Scientist: The target is a leucine-rich repeat protein from a Planctomycetaceae bacterium: MTAVLLKGSRVGDETVATLHETPNIEALDLSDTLVTDESLQIIGGMAQLRILFLDRSNVSGVDLSDLGKLTRLQYLGVTVLGLTEDARAELQRQLPEVSISDD

The binder starts as this nanobody: QVQLQESGGGLVQAGGSLRLSCAASGRLSKNYMVGWFRQAPGKEREFVAAIQANVVFMKYVDSVKGRFTISRDNSKNTVYLEMNSLKPEDTAVYYCGAAKKFTLDYPRPEVYDYWGQGTQVTVSS

The predicted pose of the binder on its target:
């Protein structure tokens, strides 16, 4: 049960890039960080991830398809990302059981 | 709005068991989180356990691990705290709180939006 809690940090994609060396991350909080879409591919490779917060980050809400590989994901926080209806629907199709919080 | 009501408190001998319930009235979001806290006289309200509605997520303060179990019954909109092997130091008023949004800051009382009135648990030596 490994959690990486970076909420409110001034971290960006370079910090996320270092996380591939930390195996078995189950919870990742990147809320209120400088993280962008560049990190989505790396995050999508975190196969054990169950809980992900991206709220109020610099990740766009247009294409979250890299997260569709997270078959264990149970919760995704994406408030204030500008999540489009199409992106939400596609991600929910890829991950039918995930709780997507965009309010 | 949402009202929370605790029940199940009482007086019990050390080594005994109690089950607390936290029933919610009104509508909680599907992403809500419930936390149990306790407060002994002269002390700050401290975290005991937390559970999330739709995610497999149960957290405990170290002093209760292995003795307390938090669970939920979504059909009844109720969260339970099963307390076993009770000790005199568990004596406190127990409060349930609900947060509208899931957060990993679950031990902080400030993230909870609604609170119950509390139920007294007294463990005699």

Where do they meet?

Colleague: Mainly on the target's strands, where Leu5, Ile51, Phe53 and Tyr75 form a hydrophobic patch, with Lys7, Arg50 and Gln74 in nearby loops. All three nanobody binding loops, the CDRs, take part. Numbering is sequential along each chain, with no antibody scheme. The structures and binding effects, however plausible, are computed rather than measured.

Scientist: With the start as the reference, what about swapping binder asparagine 31 to glycine and lysine 101 to leucine?

Colleague: Computed binding goes down. Asn31, in CDR1, rests on target Tyr75 and hydrogen-bonds to target Ser99, which glycine has no side chain to do. But the variant has no reliable modelled placement, and neither swap can be singled out.

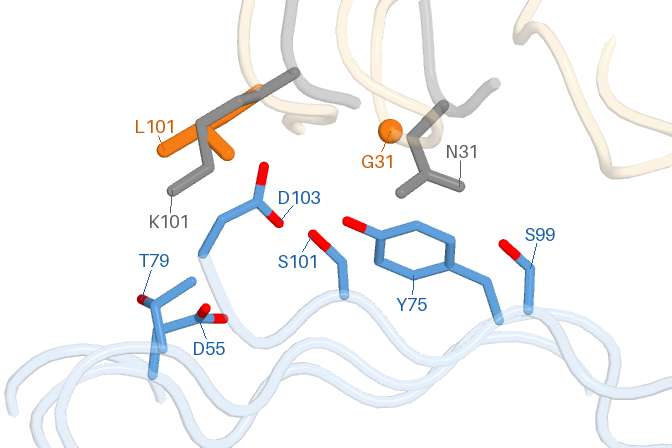
Binder asparagine 31 to glycine and lysine 101 to leucine, old side chains gray and new orange, with target Tyr75, Ser99 and Asp103 blue. Only one of the repeated predictions is pictured each time, with dashes for its possible hydrogen bonds; only those that persist from model to model count as bonds in the text.

Scientist: And lysine 101 to asparagine with phenylalanine 102 to isoleucine, in CDR3?

Colleague: That variant is predicted to bind far worse, and its position is uncertain. Binder Phe102 lies against target Ile51, Phe53 and Tyr75, so losing its ring may matter, though the other swap could contribute.

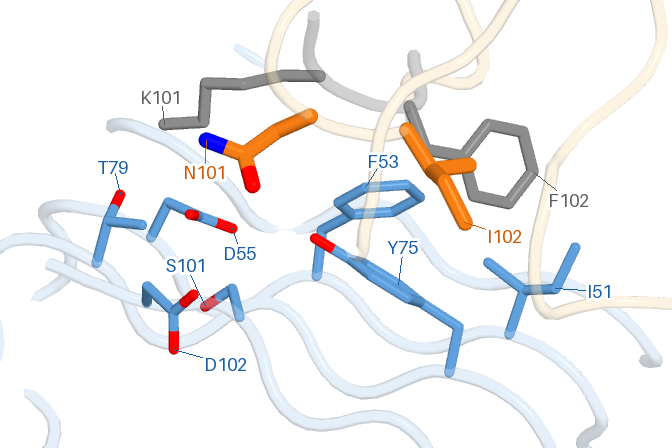
Lysine 101 to asparagine and phenylalanine 102 to isoleucine, with target Ile51, Phe53 and Tyr75.

Scientist: What about valine 56 to aspartate, in CDR2?

Colleague: Computed binding goes up, and this becomes the reference. Both residues make backbone hydrogen bonds with target Arg50 and Gln74. The gain may come from placing negative charge near that arginine, although no salt bridge appears.

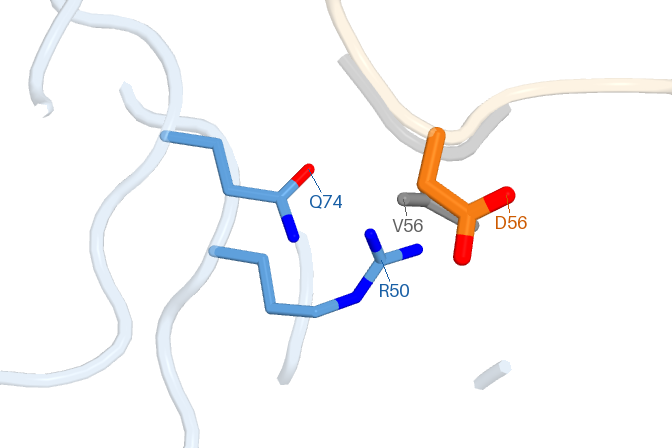
Valine 56 to aspartate, with target Arg50 and Gln74.

Scientist: Methionine 58 to threonine, plus lysine 101 to histidine?

Colleague: The pair is predicted to be harmless but no improvement, so the reference stays. Neither residue at binder position 58 holds a lasting contact. Binder Lys101 hydrogen-bonds to the backbone of target Asp103 but sits near the similarly charged target Arg56. Histidine gives up both bond and repulsion, perhaps an even trade.

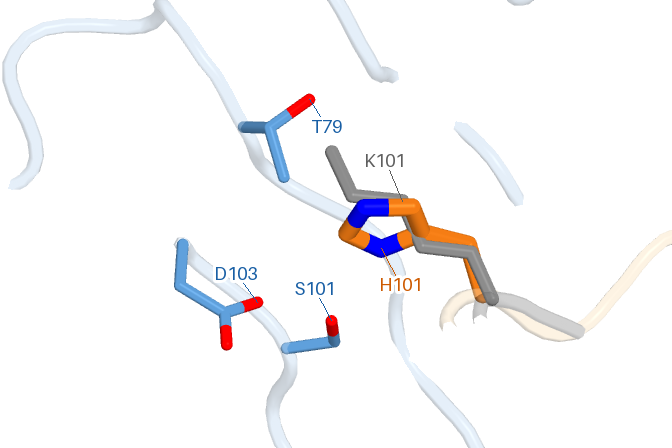
Lysine 101 to histidine, with target Thr79, Ser101 and Asp103.

Scientist: How about aspartate 56 to serine with aspartate 105 to arginine?

Colleague: It is much less likely to bind, by the model. In CDR3, Asp105's salt bridge to target Lys7 gives way to two neighbouring positive charges. Binder Ser56 keeps the backbone bond to target Arg50 but loses that to Gln74. Either change could outweigh the contacts gained elsewhere.

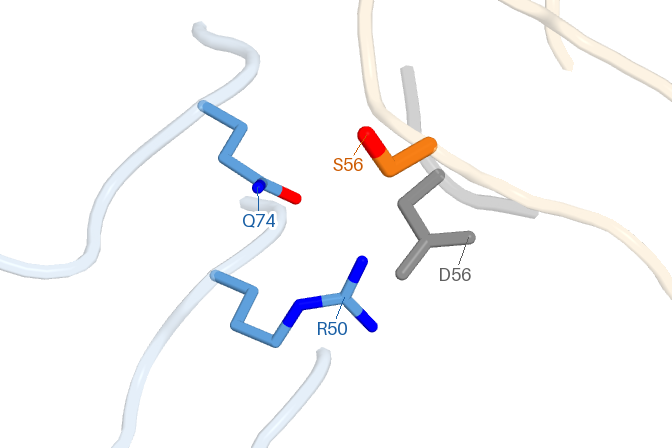
Aspartate 56 to serine, with target Arg50 and Gln74.

Scientist: Aspartate 56 to tyrosine and threonine 103 to phenylalanine?

Colleague: Computed binding drops sharply, with no trustworthy arrangement of the complex. The negative charge near target Arg50 disappears, and a bulky ring replaces a CDR3 threonine that only grazes target Lys7 and Phe53. Lost attraction and crowding are both possible.

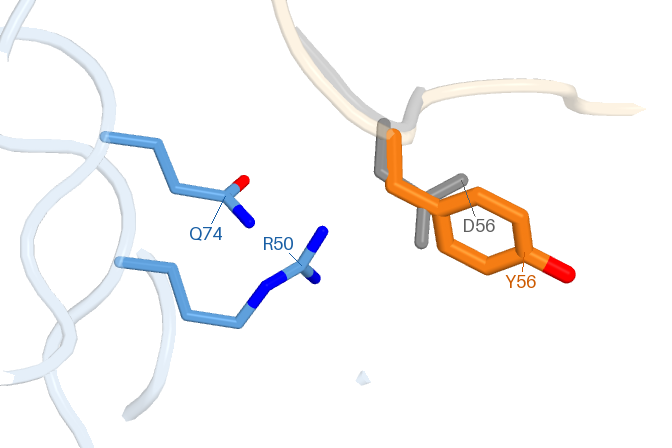
Aspartate 56 to tyrosine, with target Arg50 and Gln74.

Scientist: What does lysine 101 to histidine do alone?

Colleague: Predicted binding is essentially unchanged, and the reference stays. Histidine just brushes target Asp103, again suggesting that the lost hydrogen bond and the relieved repulsion balance.

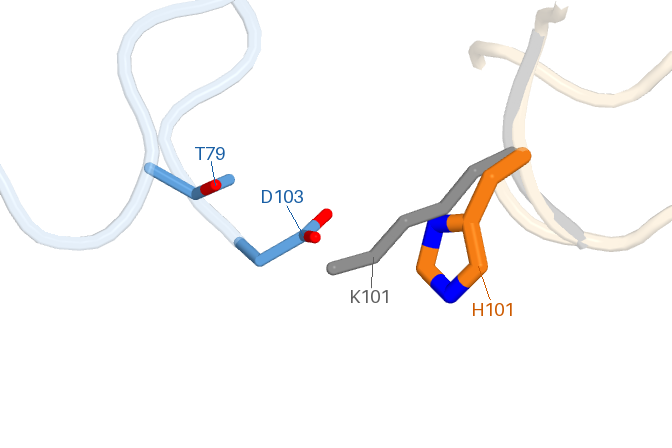
Lysine 101 to histidine, with target Thr79 and Asp103.

Scientist: And aspartate 56 to glutamate?

Colleague: The swap is predicted to be harmless, without a gain, so aspartate stays. The backbone bonds to target Arg50 and Gln74 persist, and charge seems to matter more here than side-chain length.

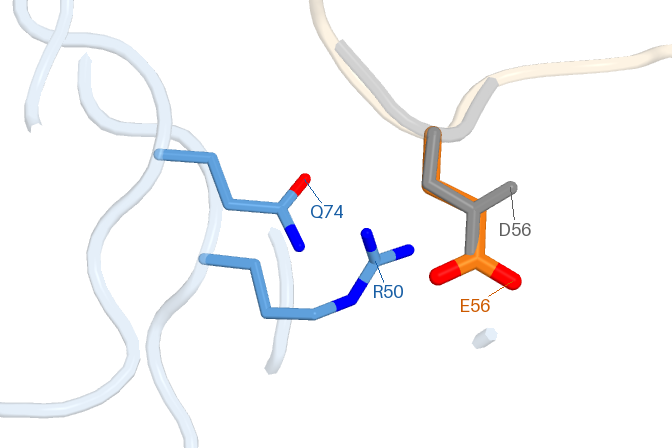
Aspartate 56 to glutamate, with target Arg50 and Gln74.

Scientist: Glutamine 52 to asparagine, together with lysine 101 to histidine?

Colleague: This variant is predicted to bind better, and both swaps enter the reference. His101 again only brushes target Asp103. Since it was neutral alone, the shorter amide at CDR2 position 52 appears to make the difference, by itself or with histidine. Neither amide steadily touches the target, so contacts don't explain the gain.

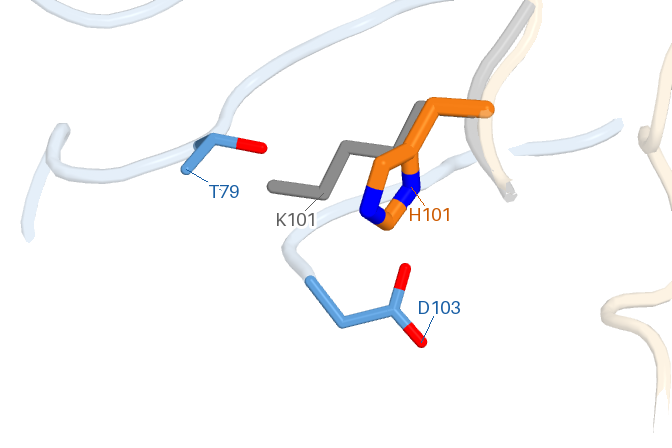
Lysine 101 to histidine, with target Thr79 and Asp103.

Scientist: What about leucine 104 to lysine, in CDR3?

Colleague: It is predicted to be very harmful, and the binder has no dependable placement. Leucine sits against target Leu5 and Phe53, where burying a charge would probably be costly.

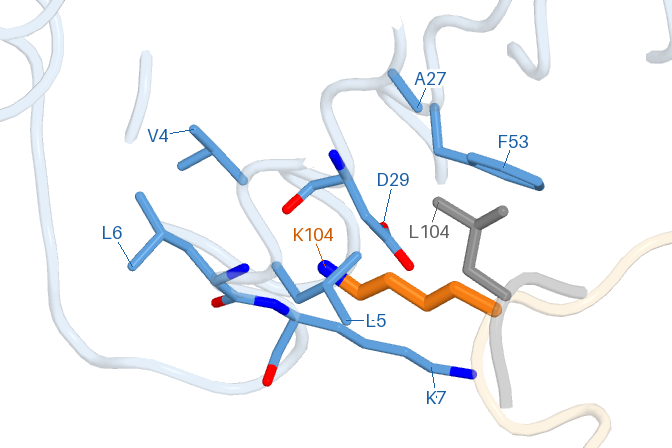
Leucine 104 to lysine, overlaid on the earlier design's pose, with target Leu5, Lys7 and Phe53.

Scientist: And its neighbour, threonine 103 to isoleucine?

Colleague: Computed binding goes down steeply. Threonine's light touch on target Phe53 vanishes, as does the salt bridge between binder Asp105 and target Lys7. The larger, nonpolar side chain may shift the loop.

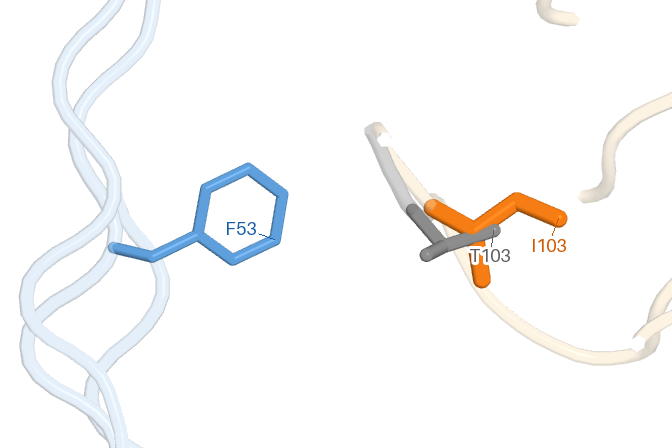
Threonine 103 to isoleucine, with target Phe53.

Scientist: Aspartate 56 to histidine with phenylalanine 57 to leucine?

Colleague: By the model, that is far less likely to bind. Binder His56 loses the backbone bonds to target Arg50 and Gln74, while Leu57 scarcely reaches target Met1 and Ile51, where phenylalanine nestles. Binder Val55 gains a backbone bond to Arg50 but leaves target Tyr75. CDR2 seems to loosen, through either swap or both.

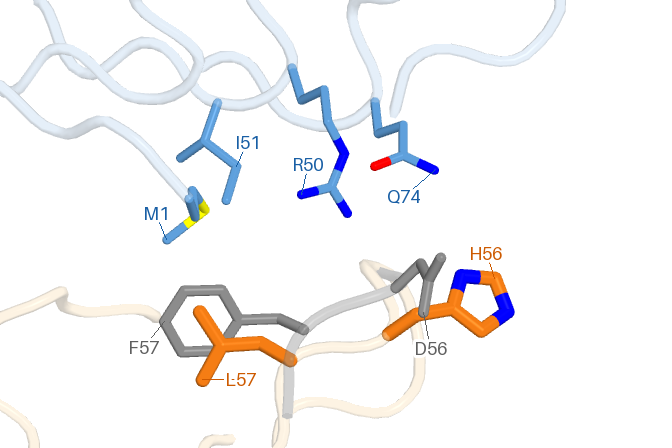
Aspartate 56 to histidine and phenylalanine 57 to leucine, with target Met1, Arg50, Ile51 and Gln74.

Scientist: How about aspartate 105 to tyrosine and proline 109 to glutamate?

Colleague: Together they are predicted to be helpful, and both join the reference. Binder Tyr105 trades the salt bridge for packing against target Leu5 and Lys7 and a hydrogen bond to that lysine's backbone. Binder Leu104 now also reaches target Ala27 and Ile51. Broader packing is a plausible cause, though position 109, with no stable contact before or after, may contribute.

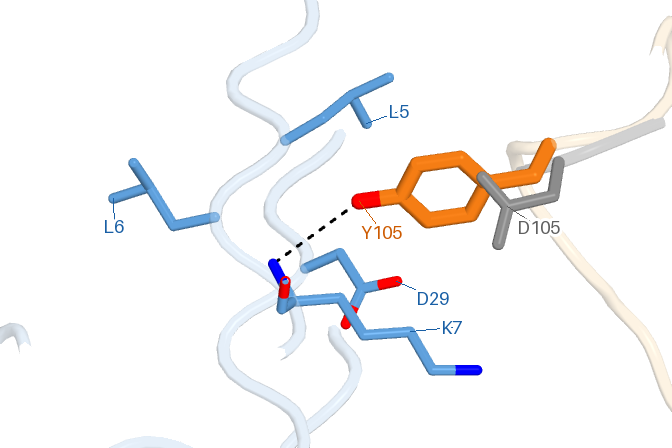
Aspartate 105 to tyrosine, with target Leu5 and Lys7.

Scientist: Phenylalanine 57 to tryptophan?

Colleague: The variant is predicted to bind worse. The bigger ring keeps target Ile51 but loses Met1, and binder His101 no longer rests on target Asp103, as it does in the current reference. Phenylalanine seems the closer fit.

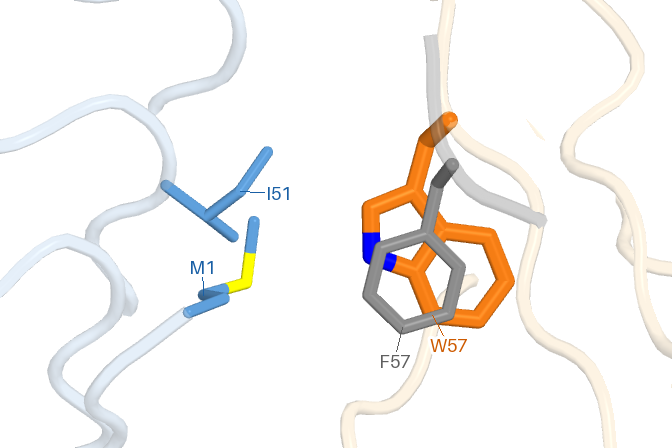
Phenylalanine 57 to tryptophan, with target Met1 and Ile51.

Scientist: Alanine 99 to glycine with proline 107 to aspartate?

Colleague: Computed binding falls a long way. Neither CDR3 position steadily contacts the target, before or after, yet binder His101 loses its packing against target Asp103. Adding glycine and removing proline can each make a backbone more flexible, so the loop may hold its shape less well.

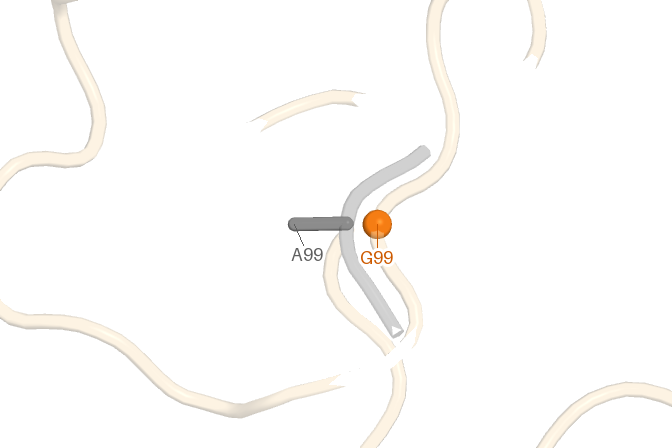
Alanine 99 to glycine, with no target residue near enough to draw.

Scientist: What about asparagine 31 to phenylalanine and aspartate 56 to leucine?

Colleague: The pair is predicted to be very harmful. Binder Phe31 covers target Tyr75, Ser99 and Ser101 but loses the hydrogen bond to Ser99. Binder Leu56 keeps the backbone bonds without the charge, and His101 slips from target Asp103. The blame can't be divided.

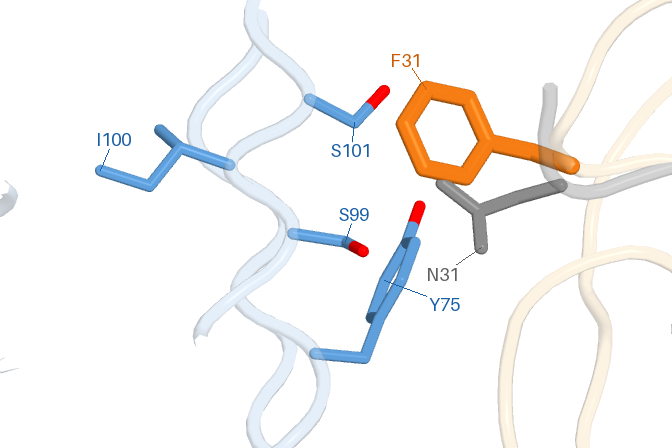
Asparagine 31 to phenylalanine, with target Tyr75, Ser99 and Ser101.

Scientist: Asparagine 31 to tryptophan with asparagine 54 to threonine?

Colleague: It is predicted to bind much worse. Binder Trp31 spreads across target Tyr75, Ser99, Ile100 and Ser101, again without the hydrogen bond, while CDR2 position 54 skims Ser99 either way. Binder Val55 and His101 lose their packing against target Gln74 and Asp103, respectively. The added bulk may displace other contacts, though neither swap is isolated.

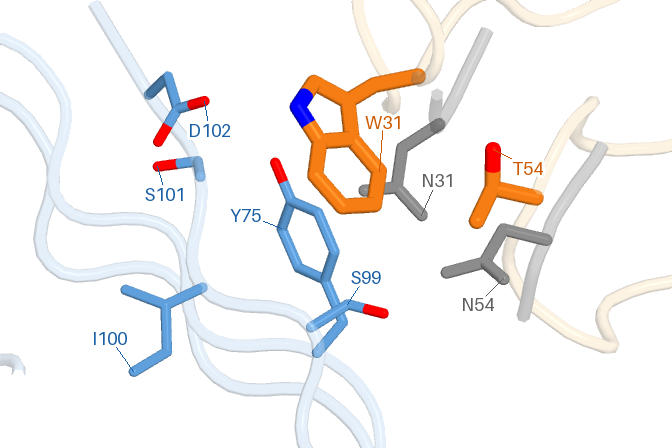
Asparagine 31 to tryptophan and asparagine 54 to threonine, with target Tyr75, Ser99, Ile100 and Ser101.

Scientist: And leucine 104 to phenylalanine?

Colleague: Binding becomes far less likely, by the model, and no convincing complex emerges. Leucine fits among target Leu5, Ala27, Ile51 and Phe53. With lysine also disfavoured, this spot appears to select for shape as well as hydrophobicity.

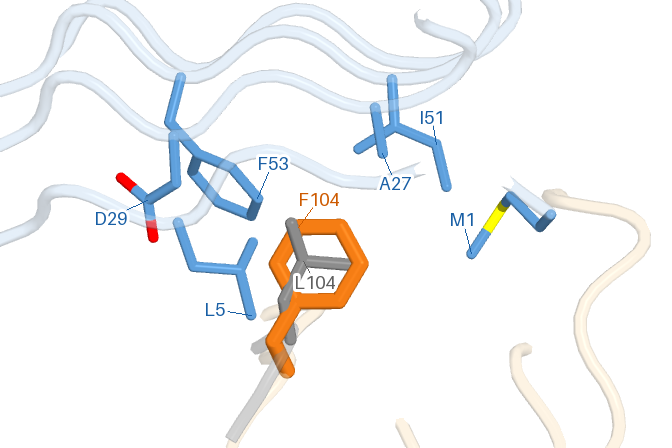
Leucine 104 to phenylalanine, with target Leu5, Ala27, Ile51 and Phe53.

Scientist: Which design comes out best overall?

Colleague: The one carrying glutamine 52 to asparagine, valine 56 to aspartate, lysine 101 to histidine, aspartate 105 to tyrosine and proline 109 to glutamate. It is predicted to bind far better than the start, with a confidently modelled interface: QVQLQESGGGLVQAGGSLRLSCAASGRLSKNYMVGWFRQAPGKEREFVAAINANVDFMKYVDSVKGRFTISRDNSKNTVYLEMNSLKPEDTAVYYCGAAKHFTLYYPREEVYDYWGQGTQVTVSS

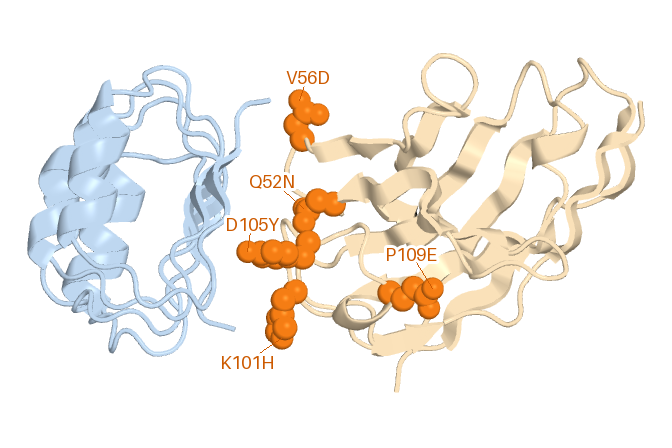
The final complex, target pale blue and binder pale orange, with side chains that differ from the start as orange spheres.

Scientist: So what does this target want from a binder?

Colleague: The predictions favor closely fitted hydrophobic side chains over its strands: binder Phe102 on target Ile51, Phe53 and Tyr75, Leu104 beside it, and binder Val55 and Phe57 reaching target Tyr75 and Ile51, respectively. Around that core, they favor binder Asn31 bonding to target Ser99, an acidic residue at 56 near target Arg50, and Tyr105, introduced with Glu109, against target Leu5 and Lys7.

They disfavor lysine or phenylalanine at binder position 104, isoleucine at 103 and tryptophan at 57. Less certainly, because those swaps came in pairs, they argue against large rings at 31, positive charge facing target Lys7, and changes that may loosen CDR3.